# A minibinder on the helical face of TsaE

The target is the tRNA threonylcarbamoyladenosine biosynthesis protein TsaE from Anaerolineae.

Target sequence: MDFISHSEAQTRRFGARLGKLLQGGEVIALQGALGSGKTRWVQGLALGLGVQEPVTSPTFTLIHEYHGRHTLYHIDMYRITQLAEALDLGLEDYLYGEGVCVIEWAERIAAALPRDHLWITFYHLDETKRRIVMHAAGDQHLKLLKEFQRLAFSMPVGHPS

Starting binder: MRRKSSYRGPSVEEFEERVAALSEEKAERFLKLLTALFKNYIESLQRRGKPIPAEPLDPRFFEDIRNRSESAKEAIVATYKAERELKASLQ

The two are predicted to dock like this:
């Protein structure tokens, strides 16, 4: 699935639509340059999960935990500099657990992701527009992506949420 | 969860104790994760023009670790030792 978001608000709205569909146990890998829309997408996911806490961009925290219909684990792989940190954090437990796992800079661990996952790539087009490419692997995430596509076609492009 | 800028990590002995507590299934999953992270670290060093020993650059390096190990846990510990040796060589 390949589409254009025309604003940060629209990116957050698309994230919220996906968040409403989450059942728990999803692994959502995010790839893209700094400022490409990943954080806005996560803010949307949290909104769709009913998270009441503010969702902020991590600066010094490797894993943020948010509580909604499901627990959302927001993981930033950019910040891991030593192998022992992965053991200390229990990263494999998040990847194979029952919560929703959303991973920024996931290309660092692409070969280690569960076979059933959703991969989302964000590209800059201009100051306001982003290209969002979504690829699902495995039955759970293929079903999720099909449902998301159906909802995305029902929503006006470019409207603030 | 927050990490300090001066994080040095556990000794090999401390790390091995932590790895011993993993189930076999978790150890296999963790080994894949460590291998991916170490490969990514090596690629980062290459992009930055750092001198890298020949061993971790060999395309069979991680396969050789796995083949000489009797378990995923042993391979995990060997991979951690290799990371520490690599980081020490860059000082």
């Amino acid at each position: 699935m390949d589409f254009i978001s025309h604003s940060e608000a629209q990116t957050r709205r698309f994230g919220a639509r996906l968040g409403k569909l989450l059942q728990g146990g999803e692994v959502i890998a995010l790839q893209g340059a700094l400022g490409s829309g990943k954080t806005r997408w996560v803010q949307g996911l949290a909104l769709g999960l009913g998270v009441q806490e503010p969702v902020t961009s991590p600066t010094f925290t490797l894993i943020h935990e948010y509580h909604g219909r499901h627990t959302l684990y927001h993981i930033d792989m950019y910040r891991i500099t030593q192998l022992a940190e992965a053991l200390d954090l229990g990263l494999e437990d998040y990847l194979y657990g029952e919560g929703v796992c959303v991973i920024e800079w996931a290309e660092r661990i692409a070969a280690a992701l569960p076979r059933d996952h959703l991969w989302i790539t964000f590209y800059h087009l201009d100051e306001t527009k982003r290209r969002i490419v979504m690829h699902a692997a495995g039955d759970q995430h293929l079903k999720l992506l099909k449902e998301f596509q159906r909802l995305a076609f029902s929503m006006p492009v470019g409207h603030p949420s | 969860m927050r990490r300090k800028s001066s994080y040095r990590g556990p000794s090999v002995e401390e790390f091995e104790e932590r790895v011993a507590a993993l189930s076999e299934e978790k150890a296999e999953r963790f080994l894949k994760l460590l291998t991916a992270l170490f490969k990514n670290y090596i690629e980062s060093l290459q992009r930055r023009g750092k001198p890298i020993p020949a061993e971790p650059l060999d395309p069979r390096f991680f396969e050789d670790i796995r083949n000489r190990s009797e378990s995923a846990k042993e391979a995990i510990v060997a991979t951690y030792k290799a990371e520490r040796e690599l980081k020490a060589s860059l000082q």

The 91-residue starting design lays its helix 2 across a nonpolar patch formed by target L83, L87, L91 and I109. Helices 1 and 4 and the binder's loops touch the edges, and binder R18 and K26 form salt bridges with target D88 and D93. All structures and binding effects described here come from computation, not experiment.

## Helix 2 and its flanks

The first candidate is R3->A + R18->W + L37->F. Binder R3 lies in a loop with no lasting target contact, R18 pairs with target D88, and L37 rests on target L83 and I109. Predicted binding is sharply reduced, and no reliable pose emerges. The lost charge pair or crowding by the phenylalanine could be responsible.

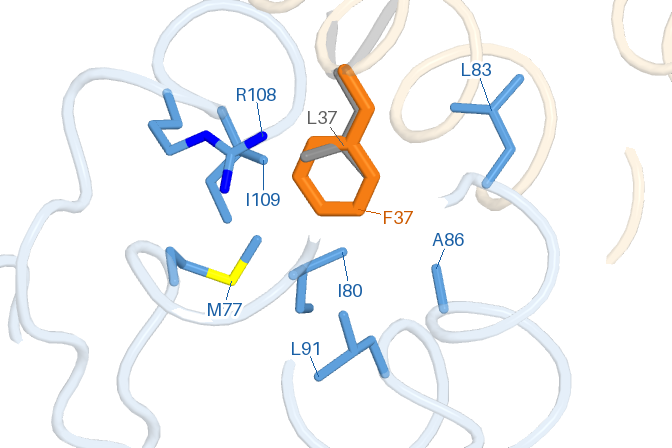
L37->F overlaid on the earlier pose near target L83 and I109, with the old side chain gray, the new one orange and target residues blue. Each close-up shows one of several predicted models, with close polar atoms joined by dashes; the text goes by what most predictions agree on, which may be fewer bonds.

R29->F + N40->S alters two helix 2 residues, one touching target Y96 and the other hydrogen-bonded to target R108. The modelled interface improves, making this the current lead. F29 spreads over target L91, E92, L95, Y96 and A112, while S40 keeps the hydrogen bond. The ring plausibly suits this largely nonpolar surface, though either swap may supply the gain.

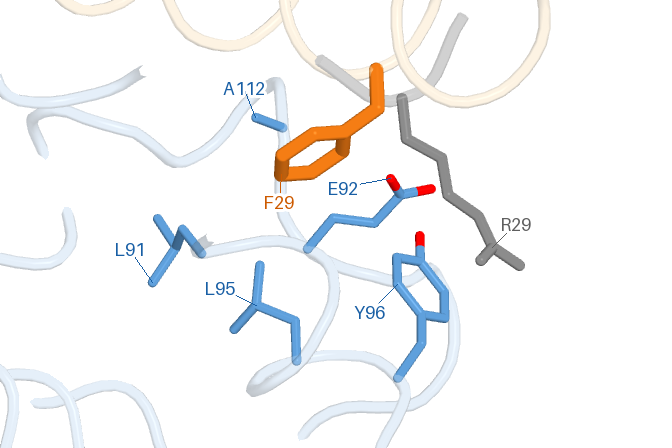
R29->F among target L91, E92, L95, Y96 and A112.

In R18->E + L33->I + E83->H, the binder's R18 starts out paired with target D88, L33 sits among target A86, L91, I109 and A112, and E83 on helix 4 hydrogen-bonds to the backbone of target L83. The candidate ranks far worse and cannot be placed reliably. Glutamate facing D88 would be repelled, and a beta-branched isoleucine may fit the patch poorly.

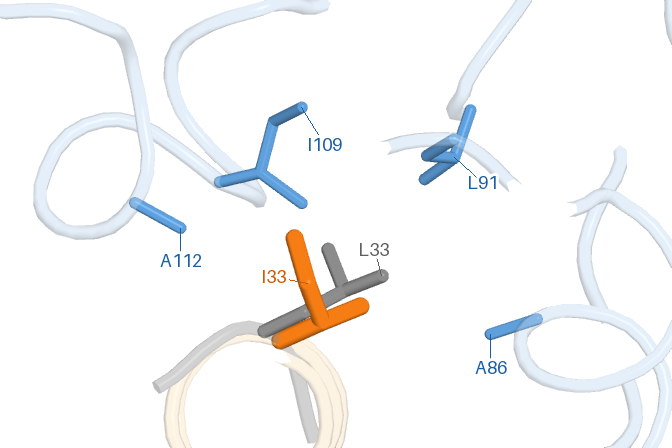
L33->I beside target A86, L91, I109 and A112.

L34->A shortens a helix 2 side chain that leans on target L83. Predicted affinity rises, and the swap joins the current lead. Alanine still touches L83, while binder L37 regains contact with that leucine and binder F38 loses it. A small, helix-favoring residue probably lets the surfaces settle together more comfortably.

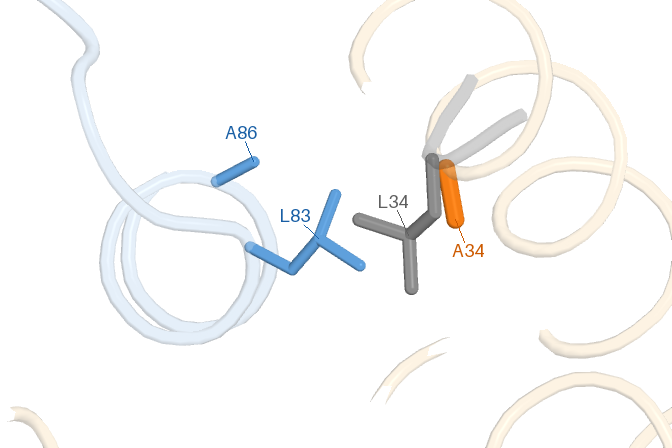
L34->A next to target L83 and A86.

G9->N + L22->T + E83->Y involves two binder loop residues, G9 grazing target Q82 and L22 against target L87, along with E83 on target Q82 and L83. The modelled interface deteriorates badly. N9 hydrogen-bonds to Q82 and Y83 to the backbone of target T81 and L83, but T22 no longer holds L87, and binder F30 and L37 each lose a contact. New polar bonds apparently fail to repay lost nonpolar packing.

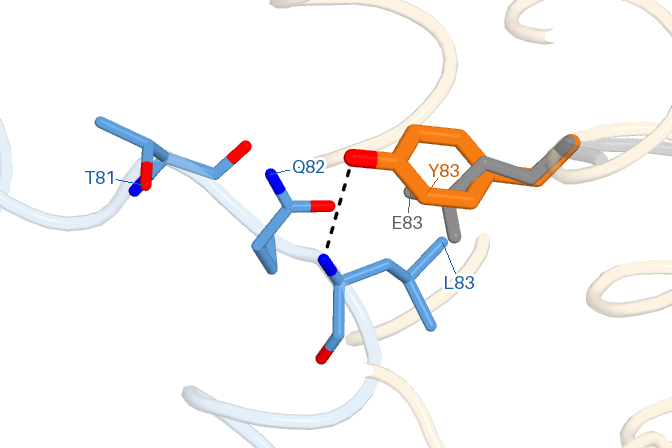
E83->Y with target T81, Q82 and L83.

L37->E puts an acid in place of the leucine lying on target L83 and I109. Predicted affinity falls steeply, with no dependable pose. The likely cause is the cost of stripping water from a carboxylate between two hydrocarbon side chains.

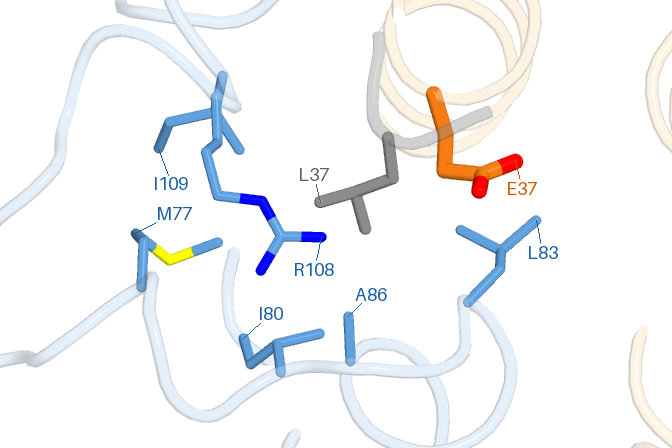
L37->E amid target M77, I80, L83, A86, R108 and I109.

## The charged rim and the outer contacts

R18->W + K26->E replaces the binder's salt-bridge partners for target D88 and D93. This candidate ranks much worse, and its placement is uncertain. Neither new residue can pair with an aspartate, so charge complementarity along this acidic rim probably matters.

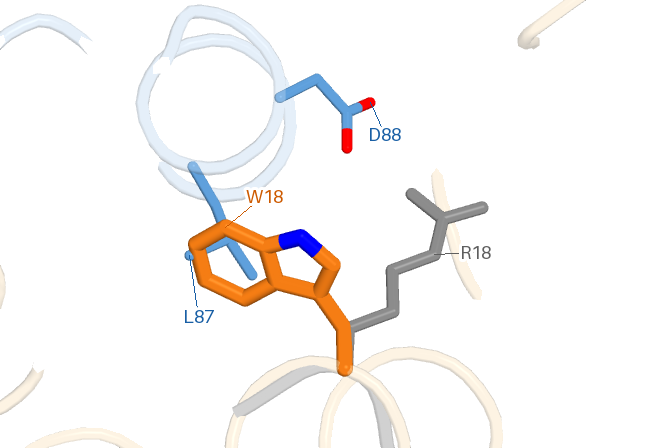
R18->W overlaid on the earlier pose, near target L87 and D88.

R3->P + Q46->E changes a loop residue and a helix 2 residue, neither in sustained contact with the target. Predicted binding is essentially unchanged, and the current lead stays. The new side chains also stay clear of the target, which would explain the indifference.

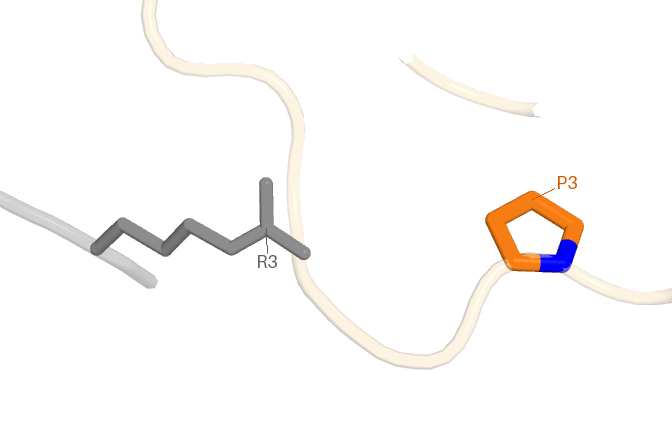
R3->P with the old binder overlaid on the new pose and no target residue close enough to draw.

On helix 4, Y80->Q + K87->Q replaces a tyrosine that brushes target L83 and A84 and a lysine bonded to the backbone of target T81. Predicted binding is greatly reduced, leaving no trustworthy pose. Glutamine may fall short of that backbone, or the tyrosine may support the binder's own fold.

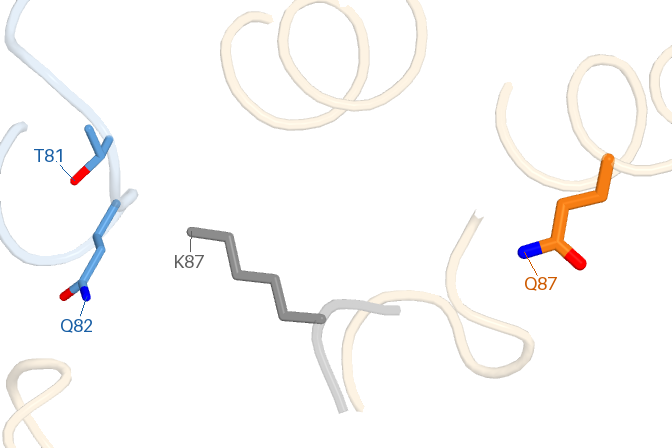
K87->Q overlaid on the earlier pose, near target T81 and Q82.

Y7->T + R8->Y + F29->H alters two loop residues that skim target Q82, plus the ring spanning target L91, E92, L95, Y96 and A112. It ranks about level with the current lead and is not kept. H29 touches only Y96, while T7 makes a backbone hydrogen bond to Q82 and binder F30, A36 and T79 gain contacts. These may compensate, or the broad reach of F29 may matter less than it appears to.

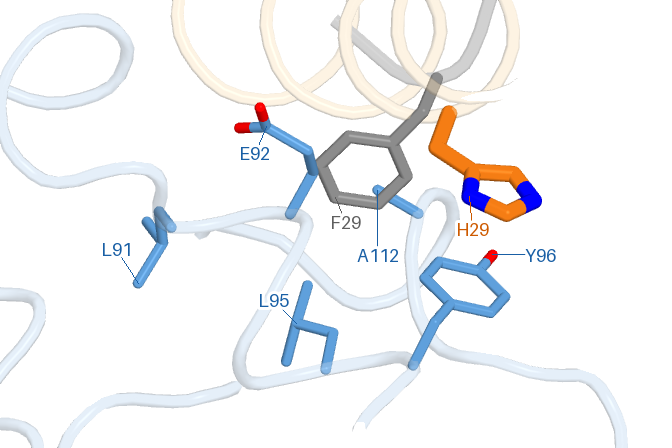
F29->H beside target L91, E92, L95, Y96 and A112.

Y7->F removes the hydroxyl from a loop residue in slight contact with target Q82. Predicted affinity holds about steady, so tyrosine remains. F7 rests against Q82, and the hydroxyl seems to contribute little.

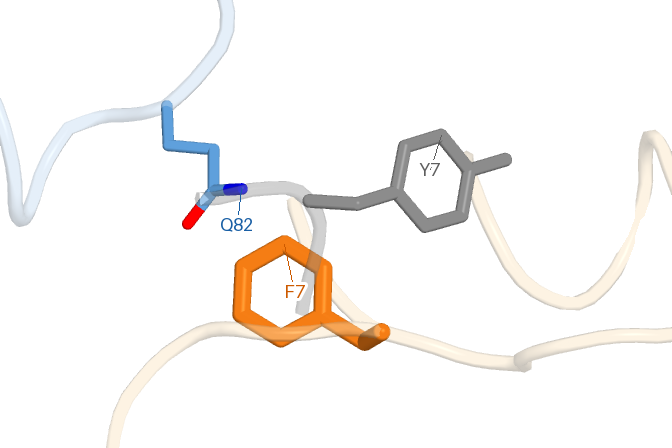
Y7->F near target Q82, with the old binder overlaid on the new pose.

## The nonpolar patch and its borders

G9->L + F30->L changes the loop glycine near target Q82 and the helix 2 ring covering target A86 and L87. The modelled interface deteriorates markedly. L9 meets Q82, but L30 reaches only L87. Leucine may underfill the ring's space, or the loop may need glycine's flexibility.

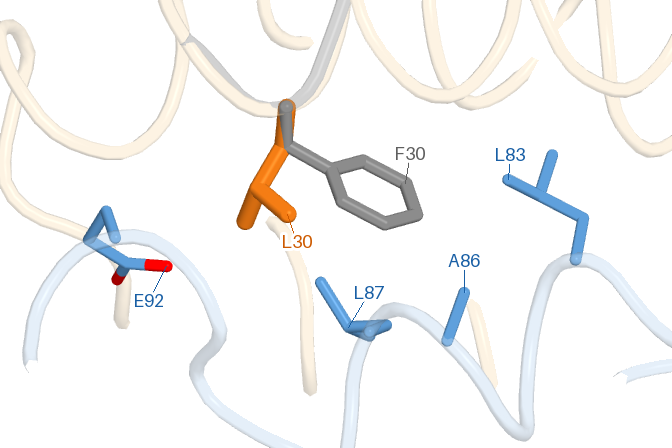
F30->L with target L83, A86, L87 and E92.

R3->P + K32->I + T79->I combines the contact-free loop position with K32, on target A112, and T79, just reaching target L83 from helix 4. The candidate ranks better and becomes the current lead. I32 covers target A111 and A112, and I79 sits against L83. Since P3 makes no lasting contact and appeared in a neutral candidate earlier, the added nonpolar coverage from one or both isoleucines is the likelier cause.

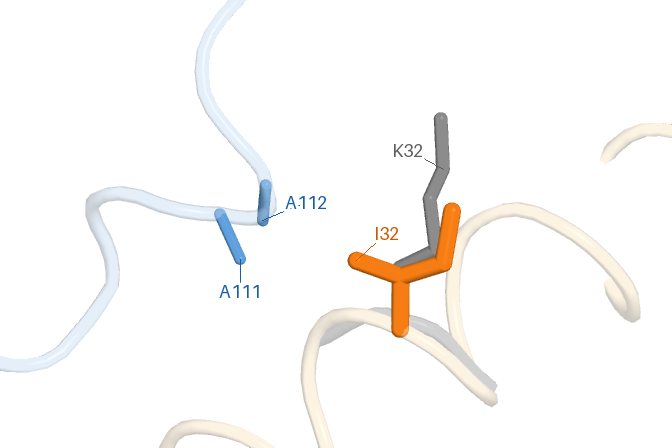
K32->I beside target A111 and A112.

F15->W + L22->Q alters the helix 1 ring on target A84 and L87 and the loop leucine that also touches L87. Predicted affinity drops substantially. Both keep their partners, and W15 adds target L83, so the contacts do not explain the result. Excess bulk or an amide against L87 may be at fault.

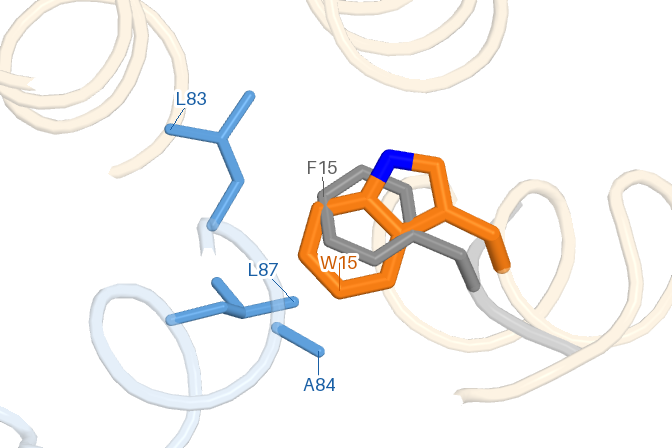
F15->W against target L83, A84 and L87.

A36->M + E83->M replaces a helix 2 alanine hardly reaching target R108 and I109, and the glutamate bonded to the backbone of target L83. Predicted binding is strongly reduced. M36 meets target R108, I109 and A111, but binder L33 loses target A112 and L37 loses I109, suggesting that methionine props the helix away. M83 also lacks the backbone hydrogen bond.

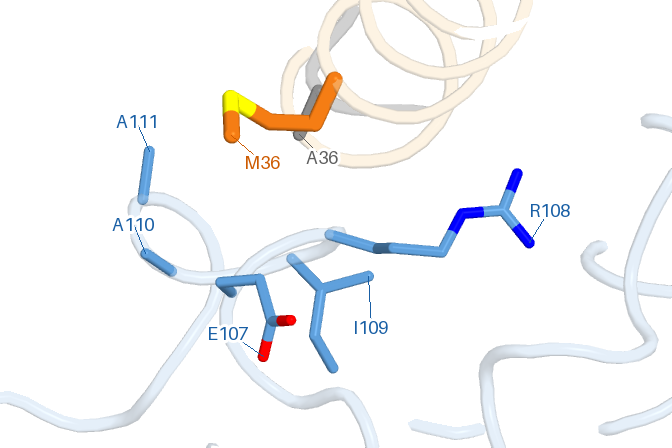
A36->M near target R108, I109 and A111.

K26->R + I32->Y + E83->G changes the binder residues that engage target D93, target A111 and A112, and target Q82 and L83, respectively. It ranks far worse, without a credible pose. Arginine keeps the charge, so suspicion falls more on tyrosine's bulk or on glycine, which removes a hydrogen-bonding side chain and may loosen helix 4.

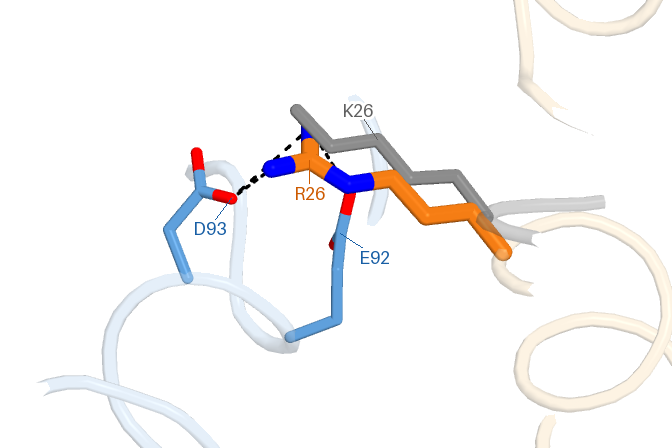
K26->R beside target E92 and D93.

## What the TsaE surface asks for

The best design carries R3->P + R29->F + K32->I + L34->A + N40->S + T79->I. It ranks far better than the start, with a confidently predicted interface.

Its sequence: MRPKSSYRGPSVEEFEERVAALSEEKAEFFLILATALFKSYIESLQRRGKPIPAEPLDPRFFEDIRNRSESAKEAIVAIYKAERELKASLQ

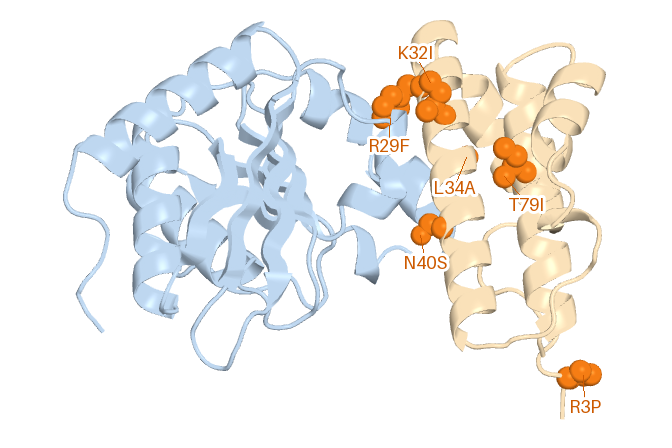
The whole final complex, with the target pale blue, the binder pale orange and side chains that differ from the start as orange spheres.

The predictions favor a closely fitted nonpolar center: binder F15, L22 and F30 around target L87, L33 and L37 on target I109, and a small residue at binder 34 against target L83. They also favor hydrophobic coverage at binder 29, 32 and 79, although these swaps came in groups and histidine at 29 was tolerated alongside other swaps.

At the rim, the favored pattern is binder R18 and K26 opposite target D88 and D93, S40 bonded to target R108, and E83 and K87 bonded to the target backbone. Every candidate replacing R18, K26, E83 or K87 ranks far worse, but always with other swaps present. Binder positions 3, 7, 8 and 46 appear tolerant.

The clearest thing to avoid is an acid at binder 37. The predictions also discourage, less certainly, extra bulk at binder 15, 36 or 37, polar residues at 22, and acids facing the target's aspartates.